Mutational analysis of a minibinder against a bacterial HTH cro/C1-type domain-containing protein

The starting design is a helical minibinder of 91 residues, modelled with its fourth and fifth helices lying against the target, a bacterial HTH cro/C1-type domain-containing protein. All structures and binding effects described here are computed; none is measured.

Target sequence: MLFRRIRDLREDKDLNQSAIAGYLGIDQSTYSGYELGKVNVPIEALMKLADFHAVSLDYLTGRTNVKQAYPKE

Starting design: PSKESVKEFLYSEGKEAADLLNKLSEEEIDKLLSIIMSYKDKVKGKSPQEIEKLAEEALKELKALGIADDKTERSFFNMFLVAFFFLQQNQ

Backbone model:
Amino acid sequence: MLFRRIRDLREDKDLNQSAIAGYLGIDQSTYSGYELGKVNVPIEALMKLADFHAVSLDYLTGRTNVKQAYPKE
Amino acid sequence: PSKESVKEFLYSEGKEAADLLNKLSEEEIDKLLSIIMSYKDKVKGKSPQEIEKLAEEALKELKALGIADDKTERSFFNMFLVAFFFLQQNQ
């Protein structure tokens, strides 16, 4: 499954794939596979990417256009 | 992690990091690593957004030394991010 916003958010900040791969603790080649939709993204990685980009998981996966996460309460 | 373990990690991280380091003198690499190590304690418990701010601070220090310039600043910024996440994860 392809999550286009994963690449879009990185490119908007002019960040290298290696920087985000480092944050995730994975190889750059694995991270590249996430951006291309060639490798399924584990839910834990999606949650970390949402935290990295300071967006909701729903925004990151394309289920909403609202970036902000819902408050816990 | 030691200064040397960070250096080894950056060389192993990929071609982009290795190419950037290979353009520097040994003195410049030592100064770069010294800057990175000065953030070892500062990166503890920080959010990714706070780490980005620390990387911006480190980049300013590297530019003040004349090691980074407008052409290379993005490459060094990304290198600081890689280094800082490594430091954070290997406390």

Binder helix 5 supplies most of the interface, running from the target loop at Asp14, Leu15 and Asn16 along the target helix that bears Ser18, Ala19, Gly22 and Tyr23. Binder helix 4 meets target Lys13, Tyr23, Asp51 and Phe52, and binder helix 2 reaches target Asn16. Each mutant is built from and compared with the incumbent, the best design up to that point. All mutations are in the binder.

(1) Phe77, which rests against target Leu15 from helix 5, is mutated to Asp. The mutant underperforms the starting design in silico by a wide margin and is set aside. No reliable bound pose is predicted, probably because a short, charged side chain cannot replace an aromatic ring as cover for the leucine.

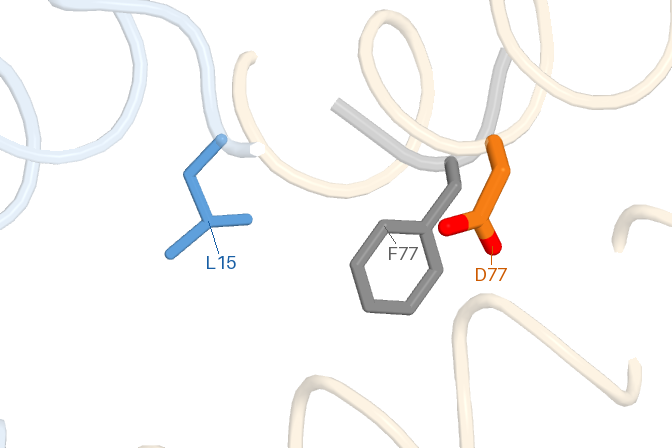
Phe77 to Asp beside target Leu15, with the old side chain in gray, the new one in orange and the target residue in blue. Throughout, dashed lines are the polar contacts of just the one model drawn; some don't hold up in repeat predictions, and the text doesn't count them.

(2) Pro48 to Asp alters a helix 4 residue that lies against target Tyr23 and Phe52. In silico, this mutant underperforms severely, and Pro48 stays. The binder can no longer be placed with confidence. A likely cause is the cost of stripping water from a carboxylate to seat it against aromatic rings.

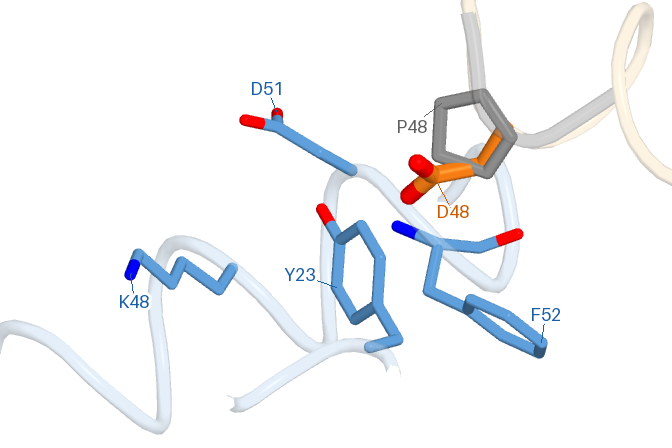
Pro48 to Asp, overlaid on the incumbent's pose, with target Tyr23, Lys48, Asp51 and Phe52.

(3) Pro48 to Asp is combined with Gln49 to Glu and Glu52 to Met, all in helix 4. In the incumbent, Pro48 touches the target's aromatic pair, Gln49 hydrogen bonds to the backbone of target Asp51 and Phe52, and Glu52 forms a salt bridge with target Lys13. The combination greatly underperforms in silico and is dropped. Its binding mode is uncertain. Asp48 is already damaging alone, so little can be inferred about the other two mutations.

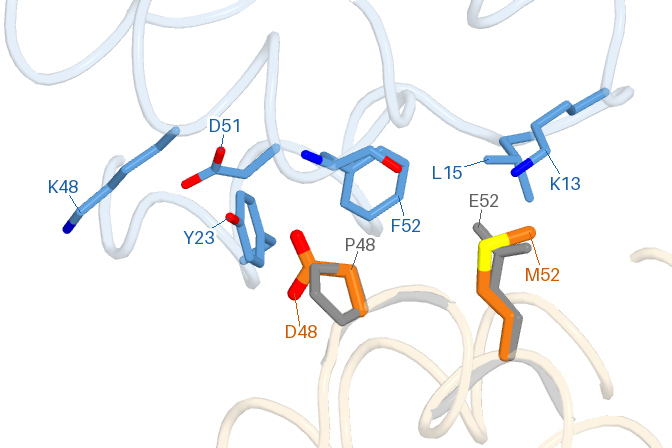
Pro48 to Asp and Glu52 to Met, overlaid on the incumbent's pose, with target Lys13, Leu15, Tyr23, Lys48, Asp51 and Phe52.

(4) This mutant carries Glu16 to Val, Glu52 to Pro and Phe85 to Trp. Glu16 in helix 2 hydrogen bonds to target Asn16, Glu52 pairs with target Lys13, and Phe85 in helix 5 contacts target Tyr23 and Phe52. It underperforms heavily in silico, leaving the incumbent in place. No dependable complex emerges. Proline may distort helix 4 and tryptophan may crowd the aromatic site, but neither effect can be separated from the loss of Glu16.

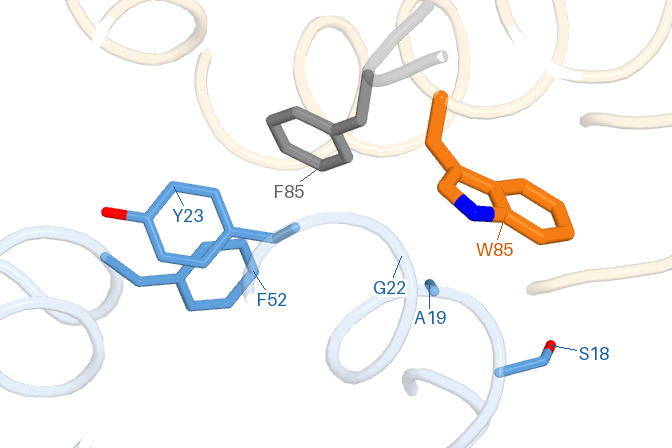
Phe85 to Trp with target Ser18, Ala19, Gly22, Tyr23 and Phe52.

(5) Asn78 to Glu changes a helix 5 residue that sits against target Leu15 and Asn16 and hydrogen bonds to the latter's backbone. The mutant strongly underperforms in silico and is discarded. It has no well-defined pose. The short, neutral amide can both donate and accept hydrogen bonds, which probably suits the loop backbone better than a longer carboxylate that can only accept them.

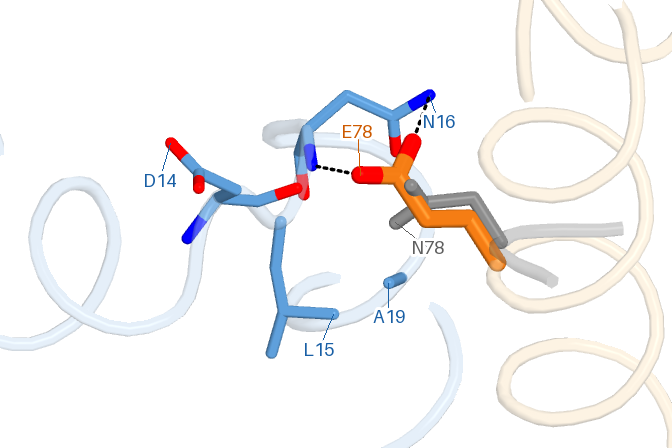
Asn78 to Glu with target Asp14, Leu15, Asn16 and Ala19.

(6) Arg74 in helix 5, which leans on target Asp14 and forms a salt bridge with it, is mutated to Lys. This mutant outperforms the starting design in silico and becomes the incumbent. Lys74 keeps both the contact and the salt bridge. Its smaller charged group may fit the loop more easily, although the contacts do not explain the gain.

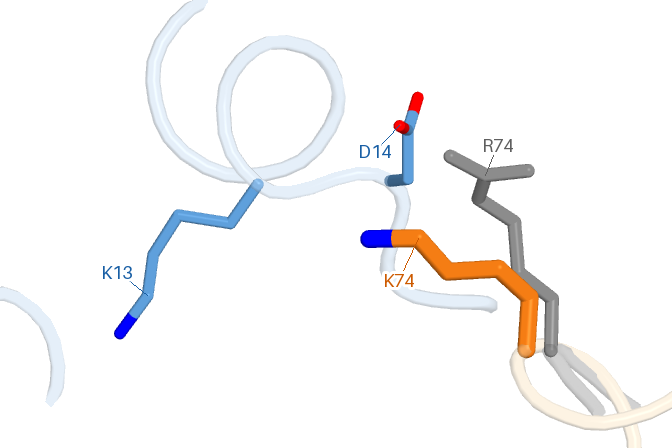
Arg74 to Lys with target Lys13 and Asp14.

(7) Glu52 to Gly replaces the helix 4 partner of target Lys13. Against the new incumbent, the mutant underperforms sharply in silico, so Glu52 is retained. The prediction settles on no trustworthy pose. Glycine leaves no side chain to meet the target and tends to loosen helices, so the loss need not reflect the missing charge.

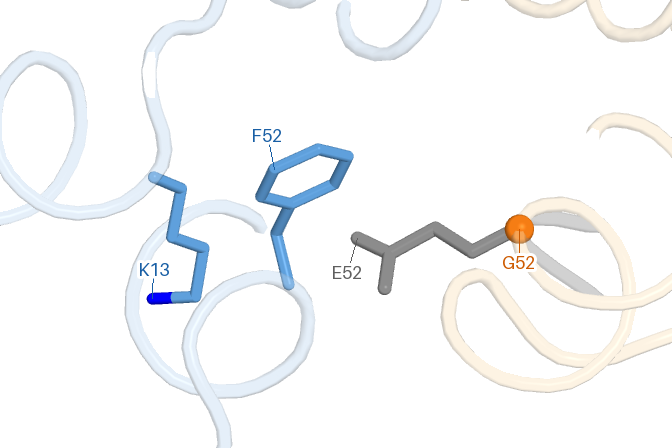
Glu52 to Gly with target Lys13 and Phe52.

(8) Pro48 to Ala, Asn78 to Glu and Leu81 to Asn are made together. Pro48 touches target Tyr23 and Phe52, Asn78 now hydrogen bonds to the backbone of both target Asp14 and Asn16, and Leu81 in helix 5 covers target Ala19. The mutant underperforms by a large margin in silico and is not kept. Its placement on the target is unresolved. Glu78 could account for this, as in mutant 5, and a polar residue at position 81 may add to the cost.

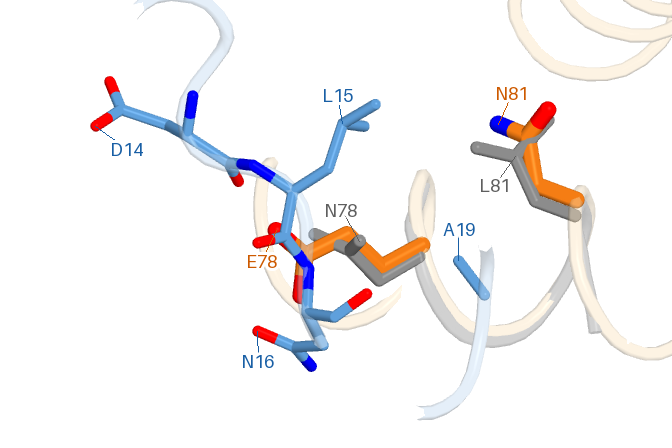
Asn78 to Glu and Leu81 to Asn, overlaid on the incumbent's pose, with target Asp14, Leu15, Asn16 and Ala19.

(9) The mutations are Glu13 to Ser in helix 1, Ile29 to Val in helix 3 and Phe86 to Tyr in helix 5. Glu13 only grazes target Ser18 and Gln28, and the other two make no consistent target contact. In silico the mutant outperforms the incumbent, and all three mutations are carried forward. The backbone of Ser13 hydrogen bonds to target Ser18, while Val29 and Tyr86 stay off the interface. A smaller residue at position 13 may allow a closer approach, but no mutation can be credited individually.

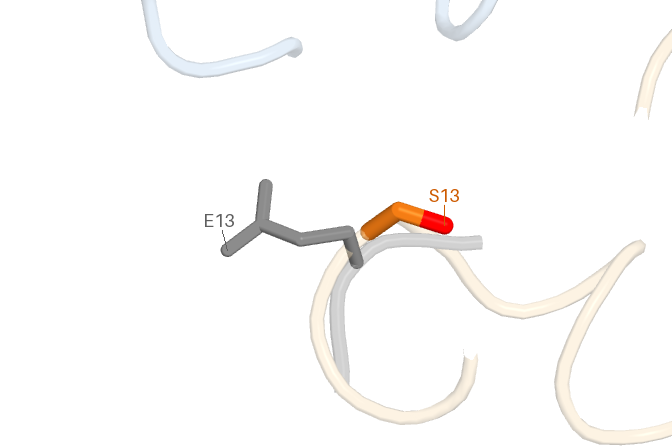
Glu13 to Ser, with no target residue near enough to be drawn.

(10) Glu16 to Gln, Lys74 to Asn and Gln89 to Phe alter three polar residues. Glu16 hydrogen bonds to target Asn16, Lys74 pairs with target Asp14, and Gln89 in helix 5 hydrogen bonds to the backbone of target Gly22 and Tyr23. The set underperforms greatly in silico and is rejected. No convincing pose is found. Losing the charge at position 74 and the amide at position 89 are both plausible causes.

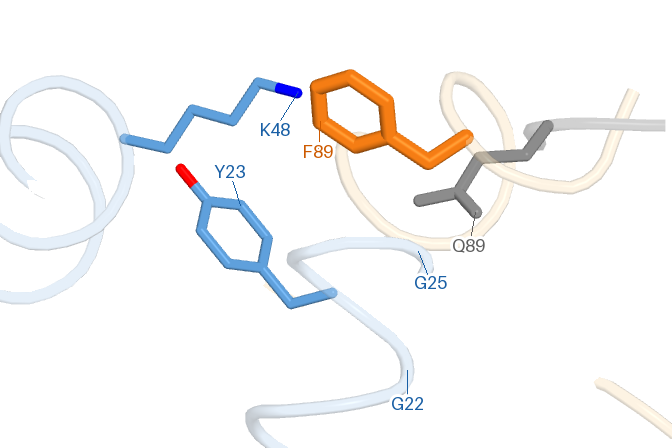
Gln89 to Phe with target Gly22, Tyr23, Gly25 and Lys48.

(11) Ser13 to Leu is accompanied by Gly14 to His and Phe85 to Val. Ser13 bonds through its backbone to target Ser18, which the loop residue Gly14 also brushes, and Phe85 lies across target Gly22, Tyr23 and Phe52. The incumbent stands, as this mutant severely underperforms it in silico. The modelled complex is unreliable. Valine is probably too short to span the surface that Phe85 covers, though added bulk at positions 13 and 14 may also interfere.

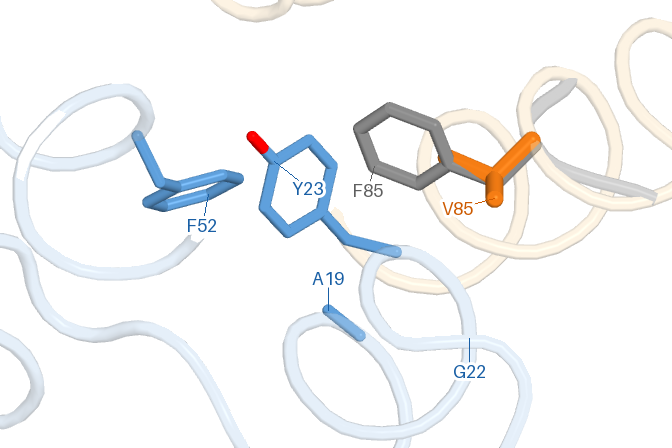
Phe85 to Val, overlaid on the incumbent's pose, with target Ala19, Gly22, Tyr23 and Phe52.

(12) Gln89 to Leu changes only the residue that hydrogen bonds to the backbone of target Gly22 and Tyr23. The mutant underperforms heavily in silico, and Gln89 remains. No pose is assigned with confidence. Leucine is similar in size but has no polar group, which suggests that hydrogen bonding secures this end of helix 5 and agrees with mutant 10.

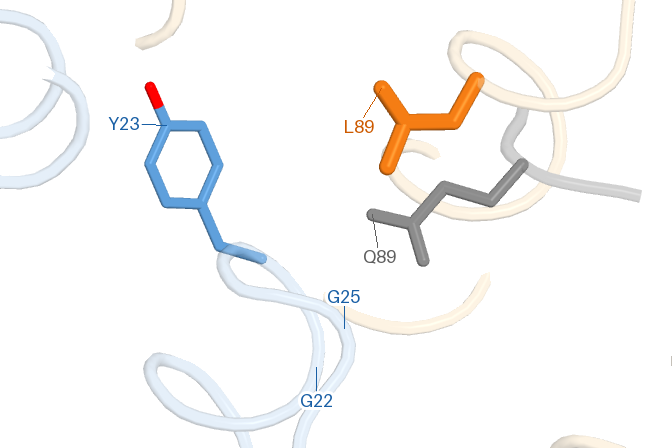
Gln89 to Leu with target Gly22, Tyr23 and Gly25.

(13) Ala17, a helix 2 residue without lasting target contact, is mutated to Asn. The mutant outperforms the incumbent in silico and replaces it. Asn17 makes glancing contact with target Ser18, while the backbone hydrogen bond from binder Ser13 to that residue disappears. These contacts offer no clear reason for the gain, but they suggest that the Ser13 bond is dispensable.

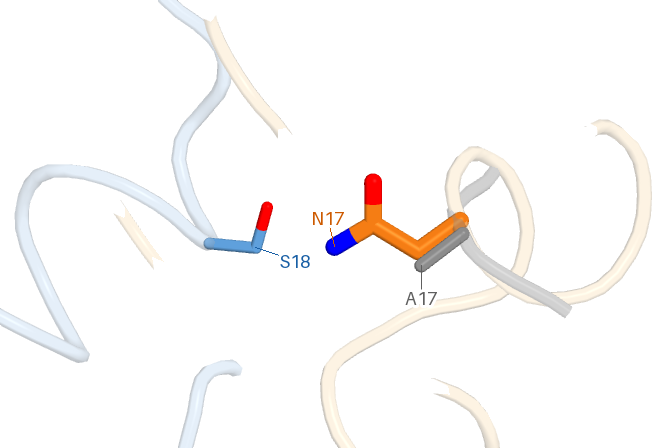
Ala17 to Asn with target Ser18.

(14) This mutant combines Gly14 to Asp, Pro48 to Ala and Phe76 to Tyr. Gly14 now lightly touches target Gln28, Pro48 rests on target Tyr23 and Phe52, and Phe76 in helix 5 has no regular target contact. It performs about as well as the incumbent in silico and is not adopted. Asp14 of the binder touches and hydrogen bonds to target Ser18, Ala48 keeps the aromatic contacts, and Tyr76 stays off the interface. Binder Glu16 also regains its hydrogen bond to target Asn16. Position 48 thus seems to accept another small nonpolar residue, unlike aspartate, although opposing effects could be cancelling.

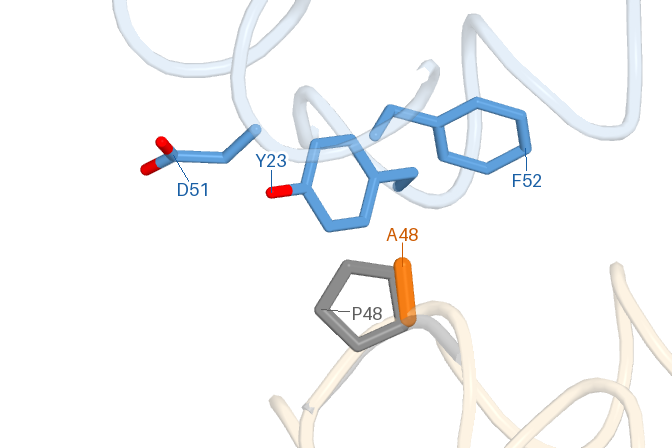
Pro48 to Ala with target Tyr23, Asp51 and Phe52.

(15) Val29 to Ile restores the starting residue at a helix 3 position that does not engage the target. In silico the two designs are roughly level, and Val29 is kept. Ile29 likewise makes no stable contact, which suggests that this position contributes little to the gain in mutant 9.

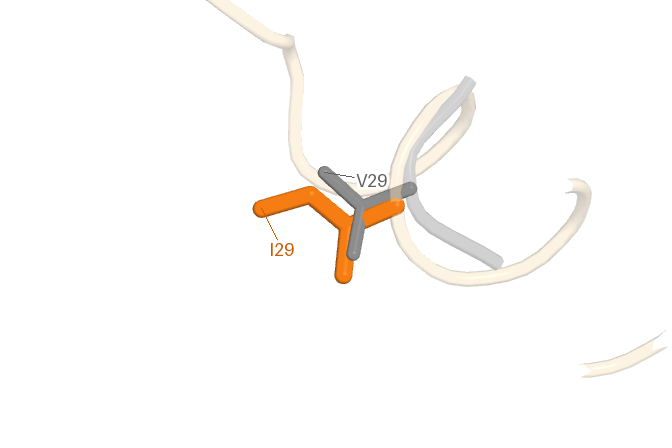
Val29 to Ile, with no target residue near enough to be drawn.

(16) Lys74 to Asn, Phe77 to Trp and Asn78 to Leu all face the target loop. The original residues respectively pair with target Asp14, cover target Leu15, and hydrogen bond to the backbone of target Asp14 and Asn16. The mutant strongly underperforms in silico and is set aside. It yields no credible pose. The loop probably needs the charge and hydrogen bonding that are removed, and tryptophan may be too large, but the individual costs are unknown.

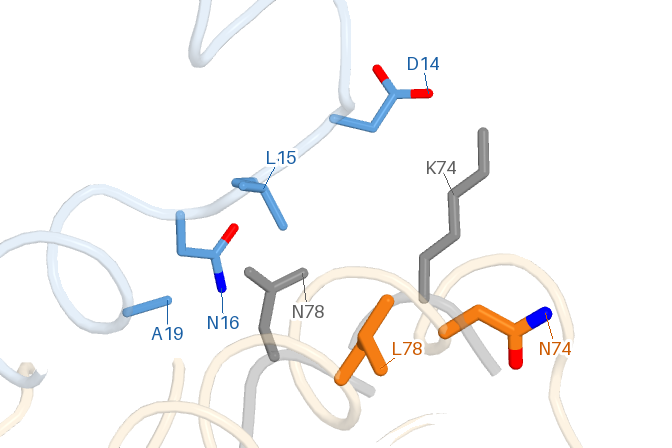
Asn78 to Leu and Lys74 to Asn, overlaid on the incumbent's pose, with target Asp14, Leu15, Asn16 and Ala19.

(17) Phe9 to Lys in helix 1 is joined by Glu52 to Met and the reversion Tyr86 to Phe. Of the old residues, only Glu52 consistently meets the target, through its salt bridge with target Lys13. This mutant outperforms the incumbent in silico, and all three mutations are kept. Met52 settles against target Phe52, while Lys9 and Phe86 make no persistent contact. Helix-favoring methionine may compensate for the salt bridge with nonpolar packing, as glycine cannot, but its effect is not isolated.

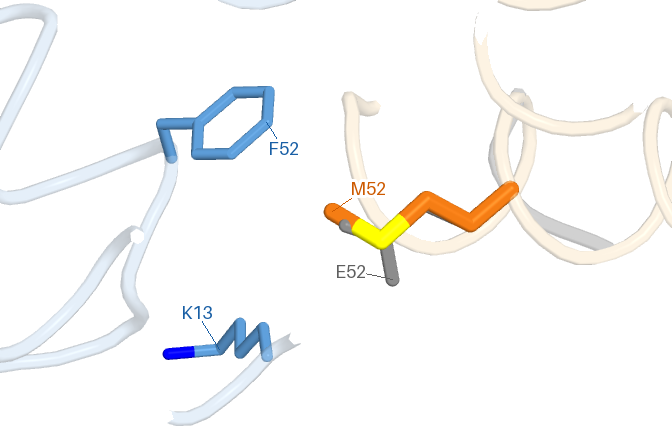
Glu52 to Met with target Lys13 and Phe52.

Mutant 17 is the best design overall. It far outperforms the starting design in silico, and its interface is predicted with confidence. It differs from the start by Phe9 to Lys, Glu13 to Ser, Ala17 to Asn, Ile29 to Val, Glu52 to Met and Arg74 to Lys.

Final design: PSKESVKEKLYSSGKENADLLNKLSEEEVDKLLSIIMSYKDKVKGKSPQEIMKLAEEALKELKALGIADDKTEKSFFNMFLVAFFFLQQNQ

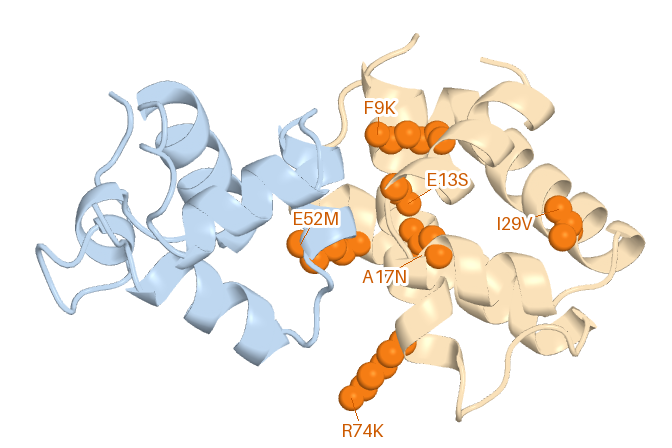
The final complex, with the target in pale blue, the binder in pale orange and the side chains that differ from the start as orange spheres.

The predictions favor a nonpolar strip on binder helix 5 with polar anchors near each end. Phe77 covers target Leu15, Leu81 and Val82 meet target Ala19, and Phe85 spans target Gly22, Tyr23 and Phe52, although only Phe77 is tested alone. The favored anchors are a positive charge at position 74, preferably Lys, for target Asp14, and the amides Asn78 and Gln89 for the target backbone. On helix 4, the models favor a small nonpolar residue at position 48 and a helix-compatible side chain that reaches the target at position 52, Met in the best design. Binder Gln49 and Glu16 add further hydrogen bonds. The predictions argue against acidic residues at binder positions 48, 77 and 78, glycine at 52 and a nonpolar residue at 89. On the weaker evidence of combined mutations, they also discourage proline at 52 and resizing Phe85.